The target is a DUF6916 domain-containing protein from Gammaproteobacteria: MLIDLQGLTAQAFSSELGQVFTAHTVPDPVQLILHNVIEGREVGGGFRTPFSLIFTTPMNVLLLEAQYRLSSPSGRDYELYLAPLAATPGDQRHYQALFS

The starting binder is an antibody Fv: VH: QVELVQSGAEVKKPGESLKISCKGSGYYFTLFAIGWVRQAPGKGLEWMGEIDPKYSGTAYSPSFQGQVTISADKSISTAYLQWSSLKASDTAMYYCARINVINNGLAYWGQGTLVTVSS VL: DIALTQPASVSGSPGQSITISCTGTSSDVGDSNSLSWYQQHPGKAPKLMIYEVSKRTSGVSNRFSGSKSGNTASLTISGLQAEDEADYYCSSYVSSLNIFVFGGGTKLTVL

Co-folded model of the target and the binder:
Amino acid sequence: MLIDLQGLTAQAFSSELGQVFTAHTVPDPVQLILHNVIEGREVGGGFRTPFSLIFTTPMNVLLLEAQYRLSSPSGRDYELYLAPLAATPGDQRHYQALFS
Amino acid sequence: QVELVQSGAEVKKPGESLKISCKGSGYYFTLFAIGWVRQAPGKGLEWMGEIDPKYSGTAYSPSFQGQVTISADKSISTAYLQWSSLKASDTAMYYCARINVINNGLAYWGQGTLVTVSS
Amino acid sequence: DIALTQPASVSGSPGQSITISCTGTSSDVGDSNSLSWYQQHPGKAPKLMIYEVSKRTSGVSNRFSGSKSGNTASLTISGLQAEDEADYYCSSYVSSLNIFVFGGGTKLTVL
């Protein structure tokens, strides 16, 4: 079921921390782990607090900045814009899905 | 490929108005703030202010509050920096940059717009 | 008052390591995790090298590293190369004032 992103807050994802999501990429789907949920700052104030989901993949998976369709284990579908974060020392890549 | 393309160089006289533009492409414009940075000739970078294009919320550096207007038209993915009355001291390179409000990084910059104000 | 202090210039020889400092207050450096470093070659837009104190932007060499101690952040460039000759700026987001601030910039010369 495709979820409407409008009005969602960071708290909507608390039960999905640590869960494996599937990005429906070509030629093959990619699995990501929801690692964290981080709130950002508002510009001008008085609006919804922006937040992001932080997903991780193994280093052999590389996703470019784009919109992807992700499926949660509970059967919820999301159309999320993912931006790769800097390559960190270690064995995982980090991606940010932005909500504003 | 994320890109910010700024309007061309301007040569103006003191007292004239000016509006320069920054068009974003290759991404969803309303997901990121746009900031403006000034660099006077031979000088360092100065923060001017920013806009959230989704809600039109702005924040200005105290040095530029009331001196410029930052605006955006999200229907054409464009941010603007505007003066009602230019001064010779406004001669500078002006950059726009895409801001990630979660990590506060300015990873994508426009090519710059050189504004020259002289009589 | 709201300025990040950098040395005006630093120099080093190819292969050496150099460090550029960025000193402020607790509100702009000490307590801030939103400290970034930018490289600017002449005639070019700045390039984000480091964000969140120590995280490298994608595609930035691991010769570049960032750190912070107290109210001083540092950019360290190891294995110095001629192409590293540029101006370097630190920047921080000051949440109490809702603004970014930049340091005055440091000219790195590779001898």
């Amino acid at each position: 079921m495709l979820i409407d992103l409008q009005g969602l807050t960071a708290q909507a994802f608390s039960s999905e921390l640590g869960q494996v999501f599937t990005a429906h990429t070509v030629p093959d789907p990619v699995q990501l782990i929801l690692h964290n949920v981080i709130e950002g700052r508002e510009v001008g104030g008085g609006f919804r607090t922006p937040f992001s989901l932080i997903f991780t993949t193994p280093m052999n998976v590389l996703l470019l900045e784009a919109q992807y369709r992700l499926s949660s284990p509970s059967g919820r579908d999301y159309e999320l814009y993912l931006a790769p974060l800097a390559a960190t020392p270690g064995d995982q890549r980090h991606y940010q899905a932005l909500f504003s | 490929q994320v890109e910010l393309v700024q309007s061309g160089a301007e040569v103006k006289k003191p007292g004239e108005s000016l509006k320069i533009s920054c068009k974003g492409s290759g991404y969803y414009f309303t997901l990121f703030a746009i900031g403006w940075v000034r660099q006077a000739p031979g000088k360092g970078l100065e923060w001017m202010g920013e806009i959230d294009p989704k809600y039109s919320g702005t924040a200005y550096s105290p040095s530029f509050q009331g001196q410029v207007t930052i605006s955006a038209d999200k229907s054409i993915s464009t941010a603007y920096l505007q003066w009602s009355s230019l001064k010779a001291s406004d001669t500078a390179m002006y950059y726009c940059a895409r801001i990630n409000v979660i990590n506060n990084g300015l990873a994508y910059w426009g090519q710059g717009t050189l504004v020259t104000v002289s009589s | 008052d709201i300025a990040l202090t950098q040395p005006a210039s630093v120099s080093g020889s190819p292969g050496q390591s150099i460090t550029i400092s960025c000193t402020g207050t607790s509100s702009d450096v000490g307590d801030s995790n939103s400290l970034s470093w930018y490289q600017q070659h002449p005639g070019k837009a700045p390039k984000l090298m480091i964000y969140e104190v120590s995280k490298r932007t994608s595609g930035v060499s691991n010769r570049f590293s960032g750190s912070k101690s107290g109210n001083t952040a540092s950019l360290t460039i190891s294995g110095l190369q001629a192409e590293d000759e540029a101006d370097y700026y630190c920047s921080s987001y000051v949440s109490s004032l809702n603004i970014f601030v930049f340091g005055g910039g440091t000219k790195l010369t590779v001898l």

The site spans target strand residues, including I38, S52, Y81, Q96 and L98, and neighbouring loops bearing R41, V43 and E65. In the starting complex, heavy CDR-H3 lies against the strands, while both antibody chains surround target R41. Binder residues are labelled heavy or light and numbered sequentially along each chain. All structures and outcomes are computational predictions, and none has been measured in the laboratory.

## Round 1: heavy G57K

Heavy G57K replaces a CDR-H2 glycine that grazes target V43 and G44. Modeling suggests that the binder loses much of its affinity relative to the start. No reliable pose emerges, perhaps because a long, charged side chain fits poorly beside this loop.

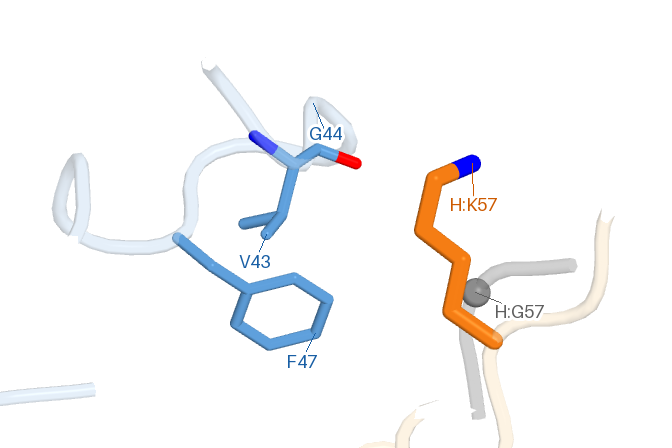
Heavy G57K near target V43, G44 and F47, with the old residue gray, the new orange and the target's residues blue. In every panel, a dashed line is a polar contact in that particular model; some don't hold up in repeat predictions, and the text doesn't count them.

## Round 2: heavy Y28I

Heavy Y28I replaces a CDR-H1 tyrosine that hydrogen-bonds to target Q67 and rests against Q67 and Y81. Following this mutation, the binder is expected to bind more tightly, and it becomes the best design so far. Isoleucine keeps only the contact with target Y81, suggesting that compact hydrophobic packing suffices here.

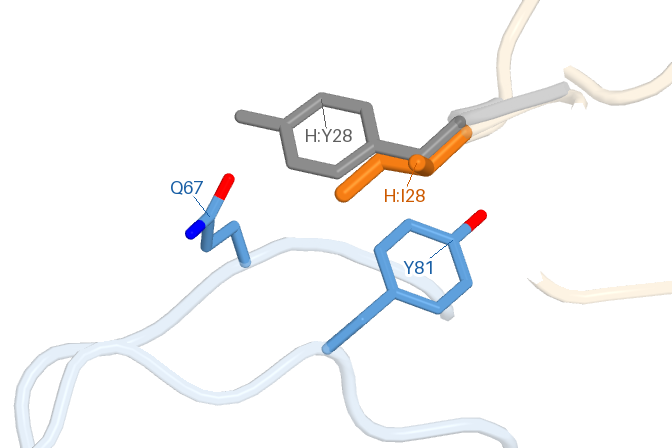
Heavy Y28I with target Q67 and Y81.

## Round 3: light F100E

Light F100E exchanges a CDR-L3 ring lying against target R41 for a carboxylate. It is a large predicted loss for binding, and the complex cannot be placed with confidence. An opposite charge apparently cannot replace aromatic packing on the arginine.

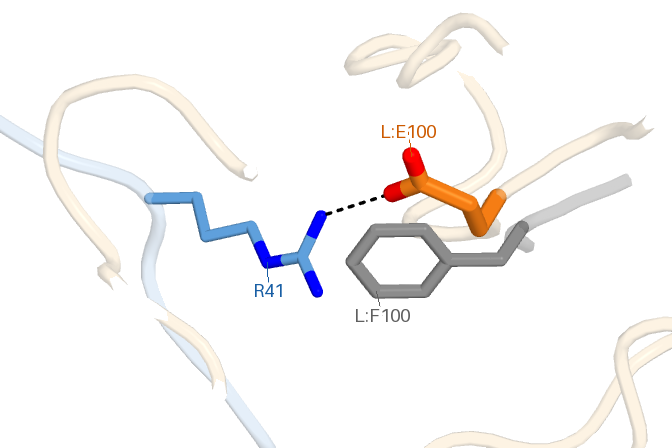
Light F100E with target R41.

## Round 4: heavy K54T + G57H

Heavy K54T + G57H alters a lysine that hydrogen-bonds to the target S100 backbone near the like-charged R48, and the glycine beside target V43. Applied to the best design so far, the pair strongly disfavors predicted binding. The pose is uncertain; histidine may crowd the loop, but the loss of the lysine could also matter.

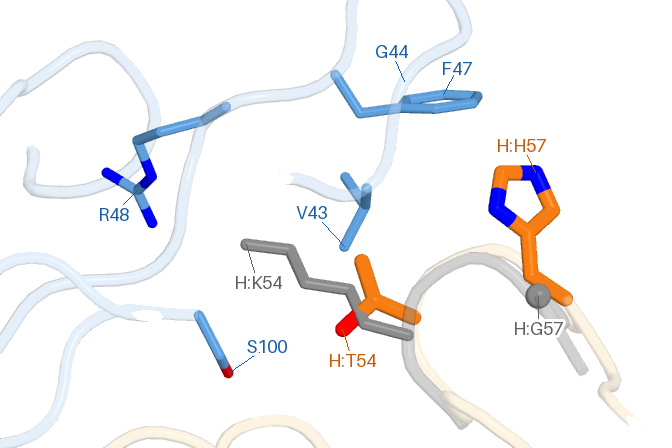
Heavy K54T + G57H with target V43, G44, R48 and S100.

## Round 5: heavy N104S

Heavy N104S shortens a CDR-H3 residue that hydrogen-bonds to target R41. Compared with the best design so far, it is predicted to reduce affinity sharply. No dependable pose results, possibly because serine cannot reach the arginine.

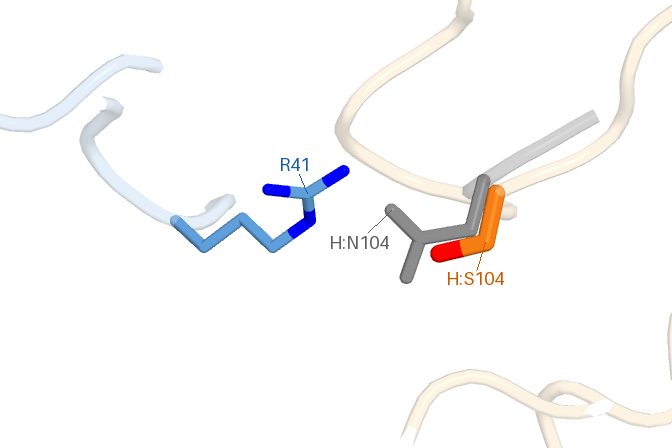
Heavy N104S with target R41.

## Round 6: heavy R98H

Heavy R98H replaces the salt-bridge partner of target E65. Carrying it, the binder is predicted to be far weaker than the best design so far. Histidine makes no steady target contact, heavy I102 trades target Q96 for L98, and light Y51 loses its packing against target A86. The shorter, mostly neutral side chain probably cannot sustain the charge pair.

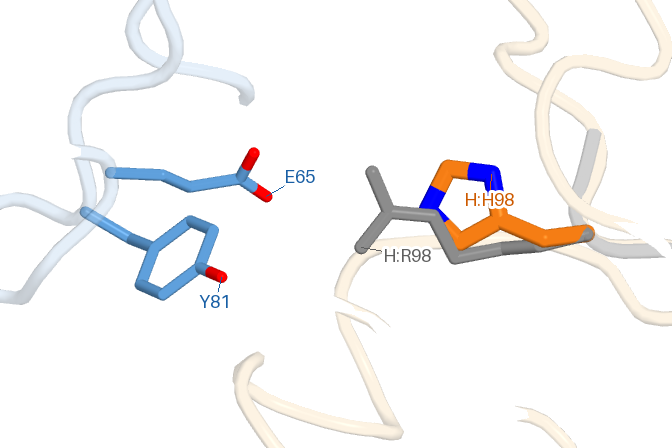
Heavy R98H with target E65 and Y81.

## Round 7: heavy G57N + Y108H

Heavy G57N + Y108H changes two marginal contacts, the first with target V43 and G44, the second with target E65. Modeling suggests that the binder gains affinity, and both mutations are carried forward with heavy Y28I.

Heavy N57 hydrogen-bonds to the target V43 backbone, while heavy H108 stays peripheral. Heavy Y55 moves from target F47 to R48, heavy K54 no longer lies near that arginine, light N98 meets target G44, and heavy V101 leaves target P50. The new hydrogen bond is a plausible cause, although neither mutation is tested alone.

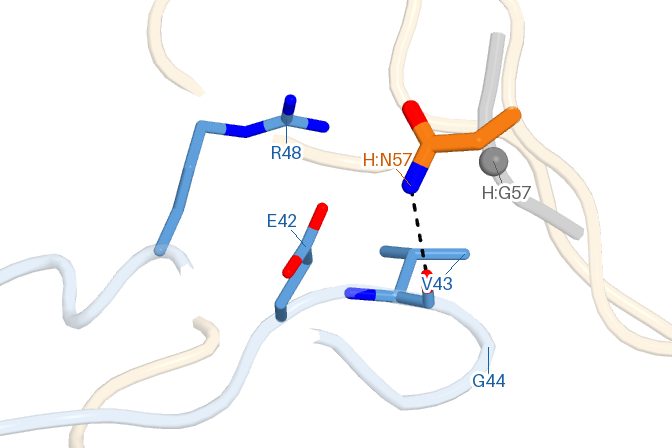
Heavy G57N with target E42, V43, G44 and R48.

## Round 8: heavy Y55P

Heavy Y55P replaces the tyrosine now resting on target R48. Following this mutation, the binder is expected to bind far less tightly, and its placement becomes uncertain. Proline removes the aromatic surface and may also distort CDR-H2.

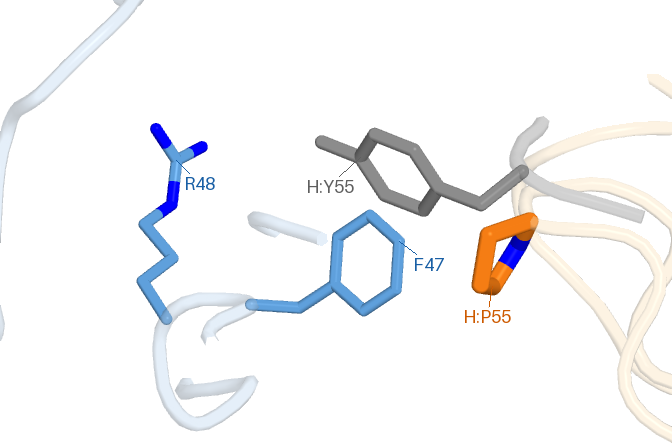
Heavy Y55P with target F47 and R48.

## Round 9: heavy E50Y + D52S

Heavy E50Y + D52S replaces two acidic residues that touch target V43, the first also forming a salt bridge with target R41. The pair is a predicted loss for binding. The antibody adopts a different pose, with heavy Y50 against target L64, and heavy S52 touching target A66 and hydrogen-bonding to the E65 backbone. The acidic pair may help hold the original orientation.

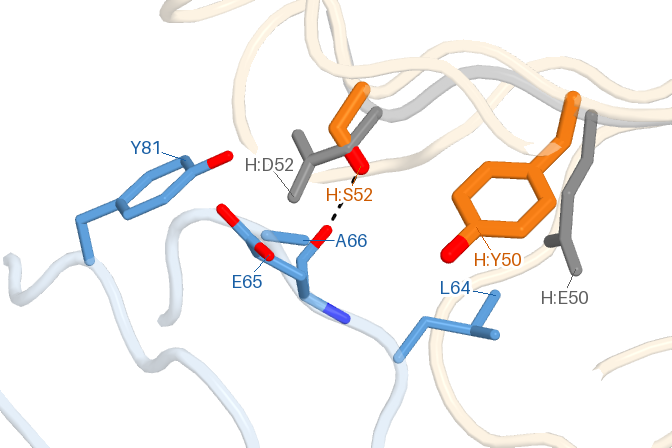
Heavy E50Y + D52S with target L64, E65, A66 and Y81, the old binder superposed on the new pose.

## Round 10: heavy N57I

Heavy N57I replaces the amide bonded to the target V43 backbone. Applied to the best design so far, it strongly disfavors modeled binding, leaving no trustworthy pose. The isoleucine side chain cannot form that bond, and its branching may be awkward where glycine and asparagine both fit.

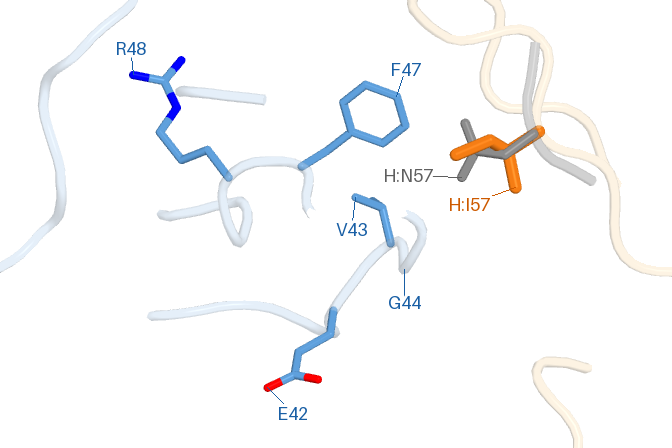
Heavy N57I with target E42, V43, G44, F47 and R48.

## Round 11: heavy I102D + H108Y

Heavy I102D + H108Y changes the isoleucine nestled against target I38, F51, S52 and Q96, and restores the tyrosine near target E65. Compared with the best design so far, it is predicted to reduce affinity greatly, and no pose is convincing. Since earlier designs accommodate heavy Y108, burying a charged aspartate is the likelier cause, though it is not isolated.

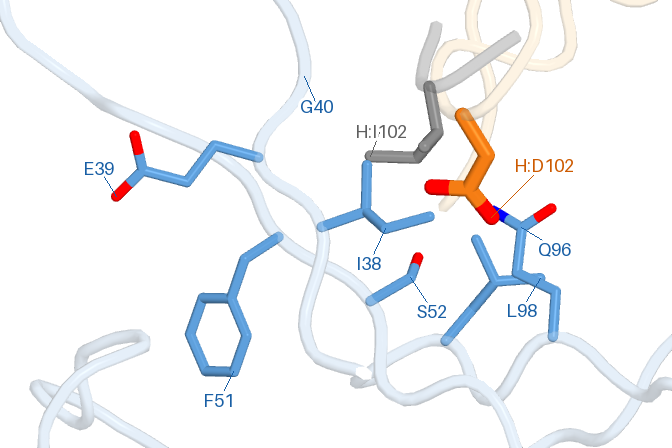
Heavy I102D, superposed on the earlier pose, with target I38, F51, S52, Q96 and L98.

## Round 12: heavy Y27D + light Y93V

Heavy Y27D + light Y93V replaces two tyrosines, the first skimming target E65 and Y81, the second lying against target R41. Carrying both mutations, the binder is expected to be much weaker. Its pose is unresolved; losing a ring beside the arginine or adding an acid near target E65 could each contribute.

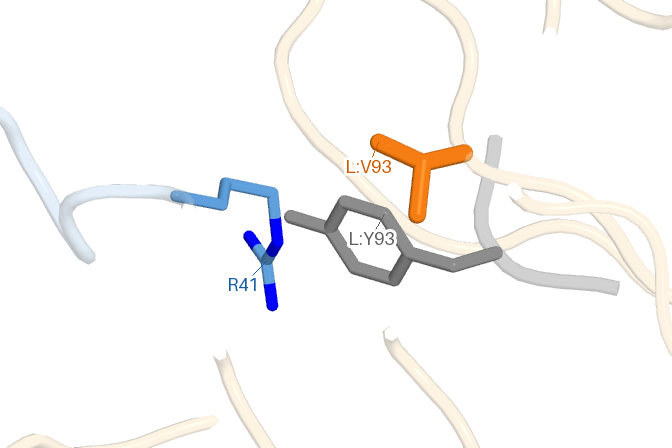
Light Y93V with target R41.

## Round 13: heavy I102Q + light Y93Q

Heavy I102Q + light Y93Q puts glutamine both at the contact with target I38, F51, S52 and Q96 and at the contact with target R41. Modeling suggests that the binder loses much of its affinity, with no reliable pose. Flexible polar amides probably pack less well, but the two effects cannot be separated.

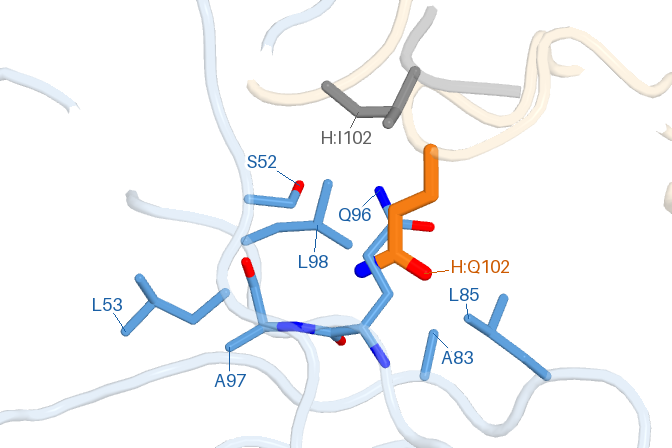
Heavy I102Q, superposed on the earlier pose, with target S52, L85, Q96 and L98.

## Round 14: heavy G26S

Heavy G26S adds a small side chain where CDR-H1 only brushes target Y81. Following this mutation, the binder is expected to bind about as tightly as the best design so far, which keeps its glycine. Serine remains just as peripheral, probably explaining the neutral result.

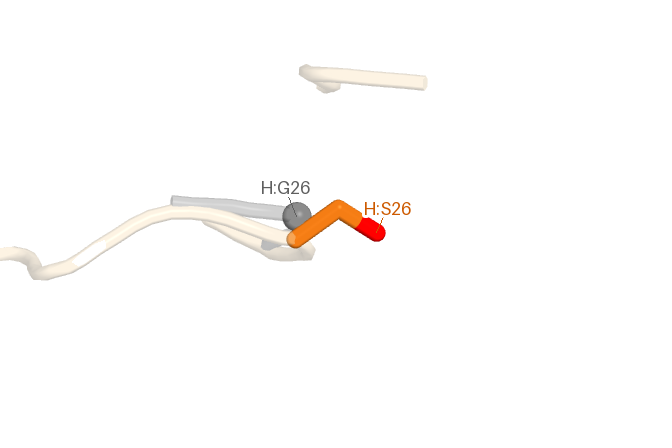
Heavy G26S, with no target residue close enough to be drawn.

## Round 15: heavy I102F

Heavy I102F enlarges the side chain that meets target I38, F51, S52 and Q96. It is a predicted gain for binding and is carried forward. Phenylalanine keeps those contacts and adds target E39, G40, P50 and L98, while heavy L31 also reaches target L98. The ring appears to fill this largely nonpolar patch more completely.

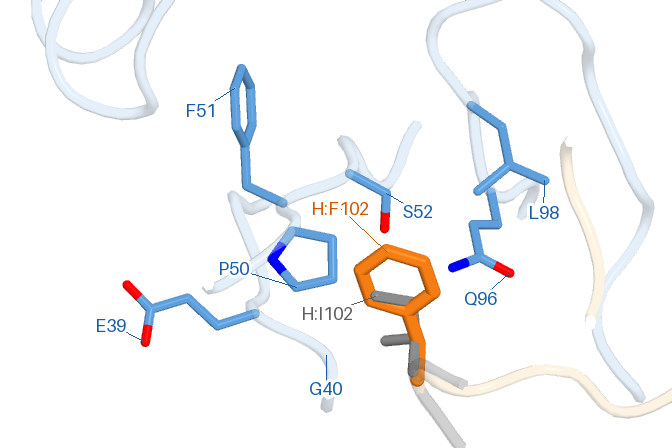
Heavy I102F with target E39, G40, P50, F51, S52, Q96 and L98.

## Round 16: heavy A59K

Heavy A59K lengthens a residue at the edge of target V43 and G44. Applied to the best design so far, it strongly disfavors predicted binding. The lysine lies near target R41, heavy E50 and D52 lose their packing against target V43, and heavy Y55 shifts from target R48 to V43. Charge repulsion and added bulk probably unsettle CDR-H2.

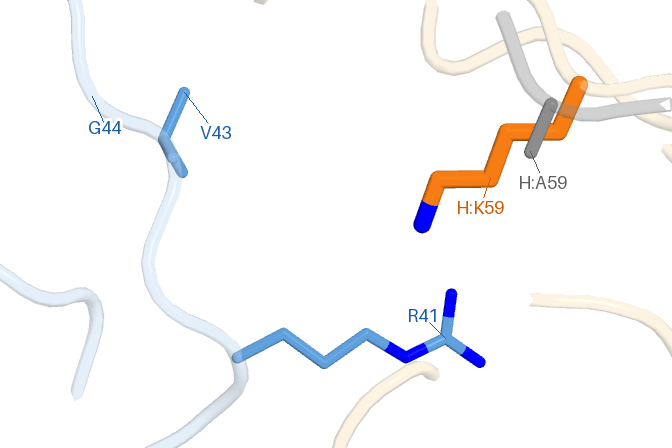
Heavy A59K with target R41, V43 and G44.

## The resulting design

The best design overall carries heavy Y28I + G57N + I102F + Y108H. It has a confidently modeled interface and is predicted to bind far better than the start.

Its sequence is: VH: QVELVQSGAEVKKPGESLKISCKGSGYIFTLFAIGWVRQAPGKGLEWMGEIDPKYSNTAYSPSFQGQVTISADKSISTAYLQWSSLKASDTAMYYCARINVFNNGLAHWGQGTLVTVSS VL: DIALTQPASVSGSPGQSITISCTGTSSDVGDSNSLSWYQQHPGKAPKLMIYEVSKRTSGVSNRFSGSKSGNTASLTISGLQAEDEADYYCSSYVSSLNIFVFGGGTKLTVL

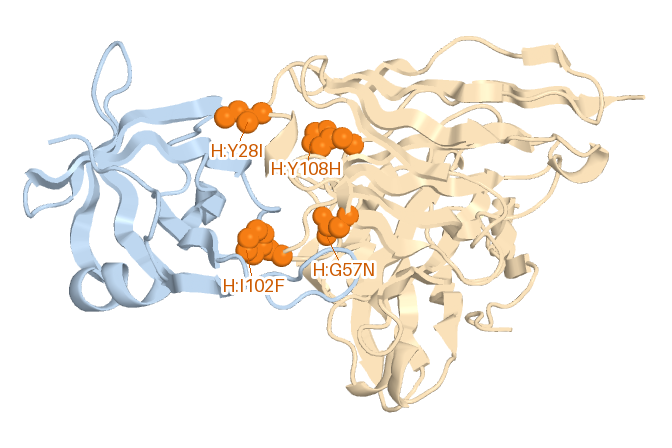
The final complex, with the target pale blue, the binder pale orange and side chains that differ from the start as orange spheres.

## What the predictions favor

On the target strands, the predictions favor hydrophobic packing: phenylalanine at heavy 102, against the patch around target F51 and L98, and isoleucine at heavy 28, against target Y81. Around target R41, they favor an acid at heavy 50, a hydrogen-bonding asparagine at heavy 104 and aromatic rings at light 93 and 100, although the evidence for heavy 50 and light 93 comes only from paired mutations. They also favor arginine at heavy 98 for target E65, tyrosine at heavy 55 for target R48, and a compact polar asparagine at heavy 57 for the target V43 backbone.

The changes to avoid, by the same predictions, are long or branched hydrophobic side chains and lysine at heavy 57, positive charge at heavy 59, proline at heavy 55, and removal of the partners of target R41 or E65. Polar or charged residues at heavy 102 are probably unsuitable as well.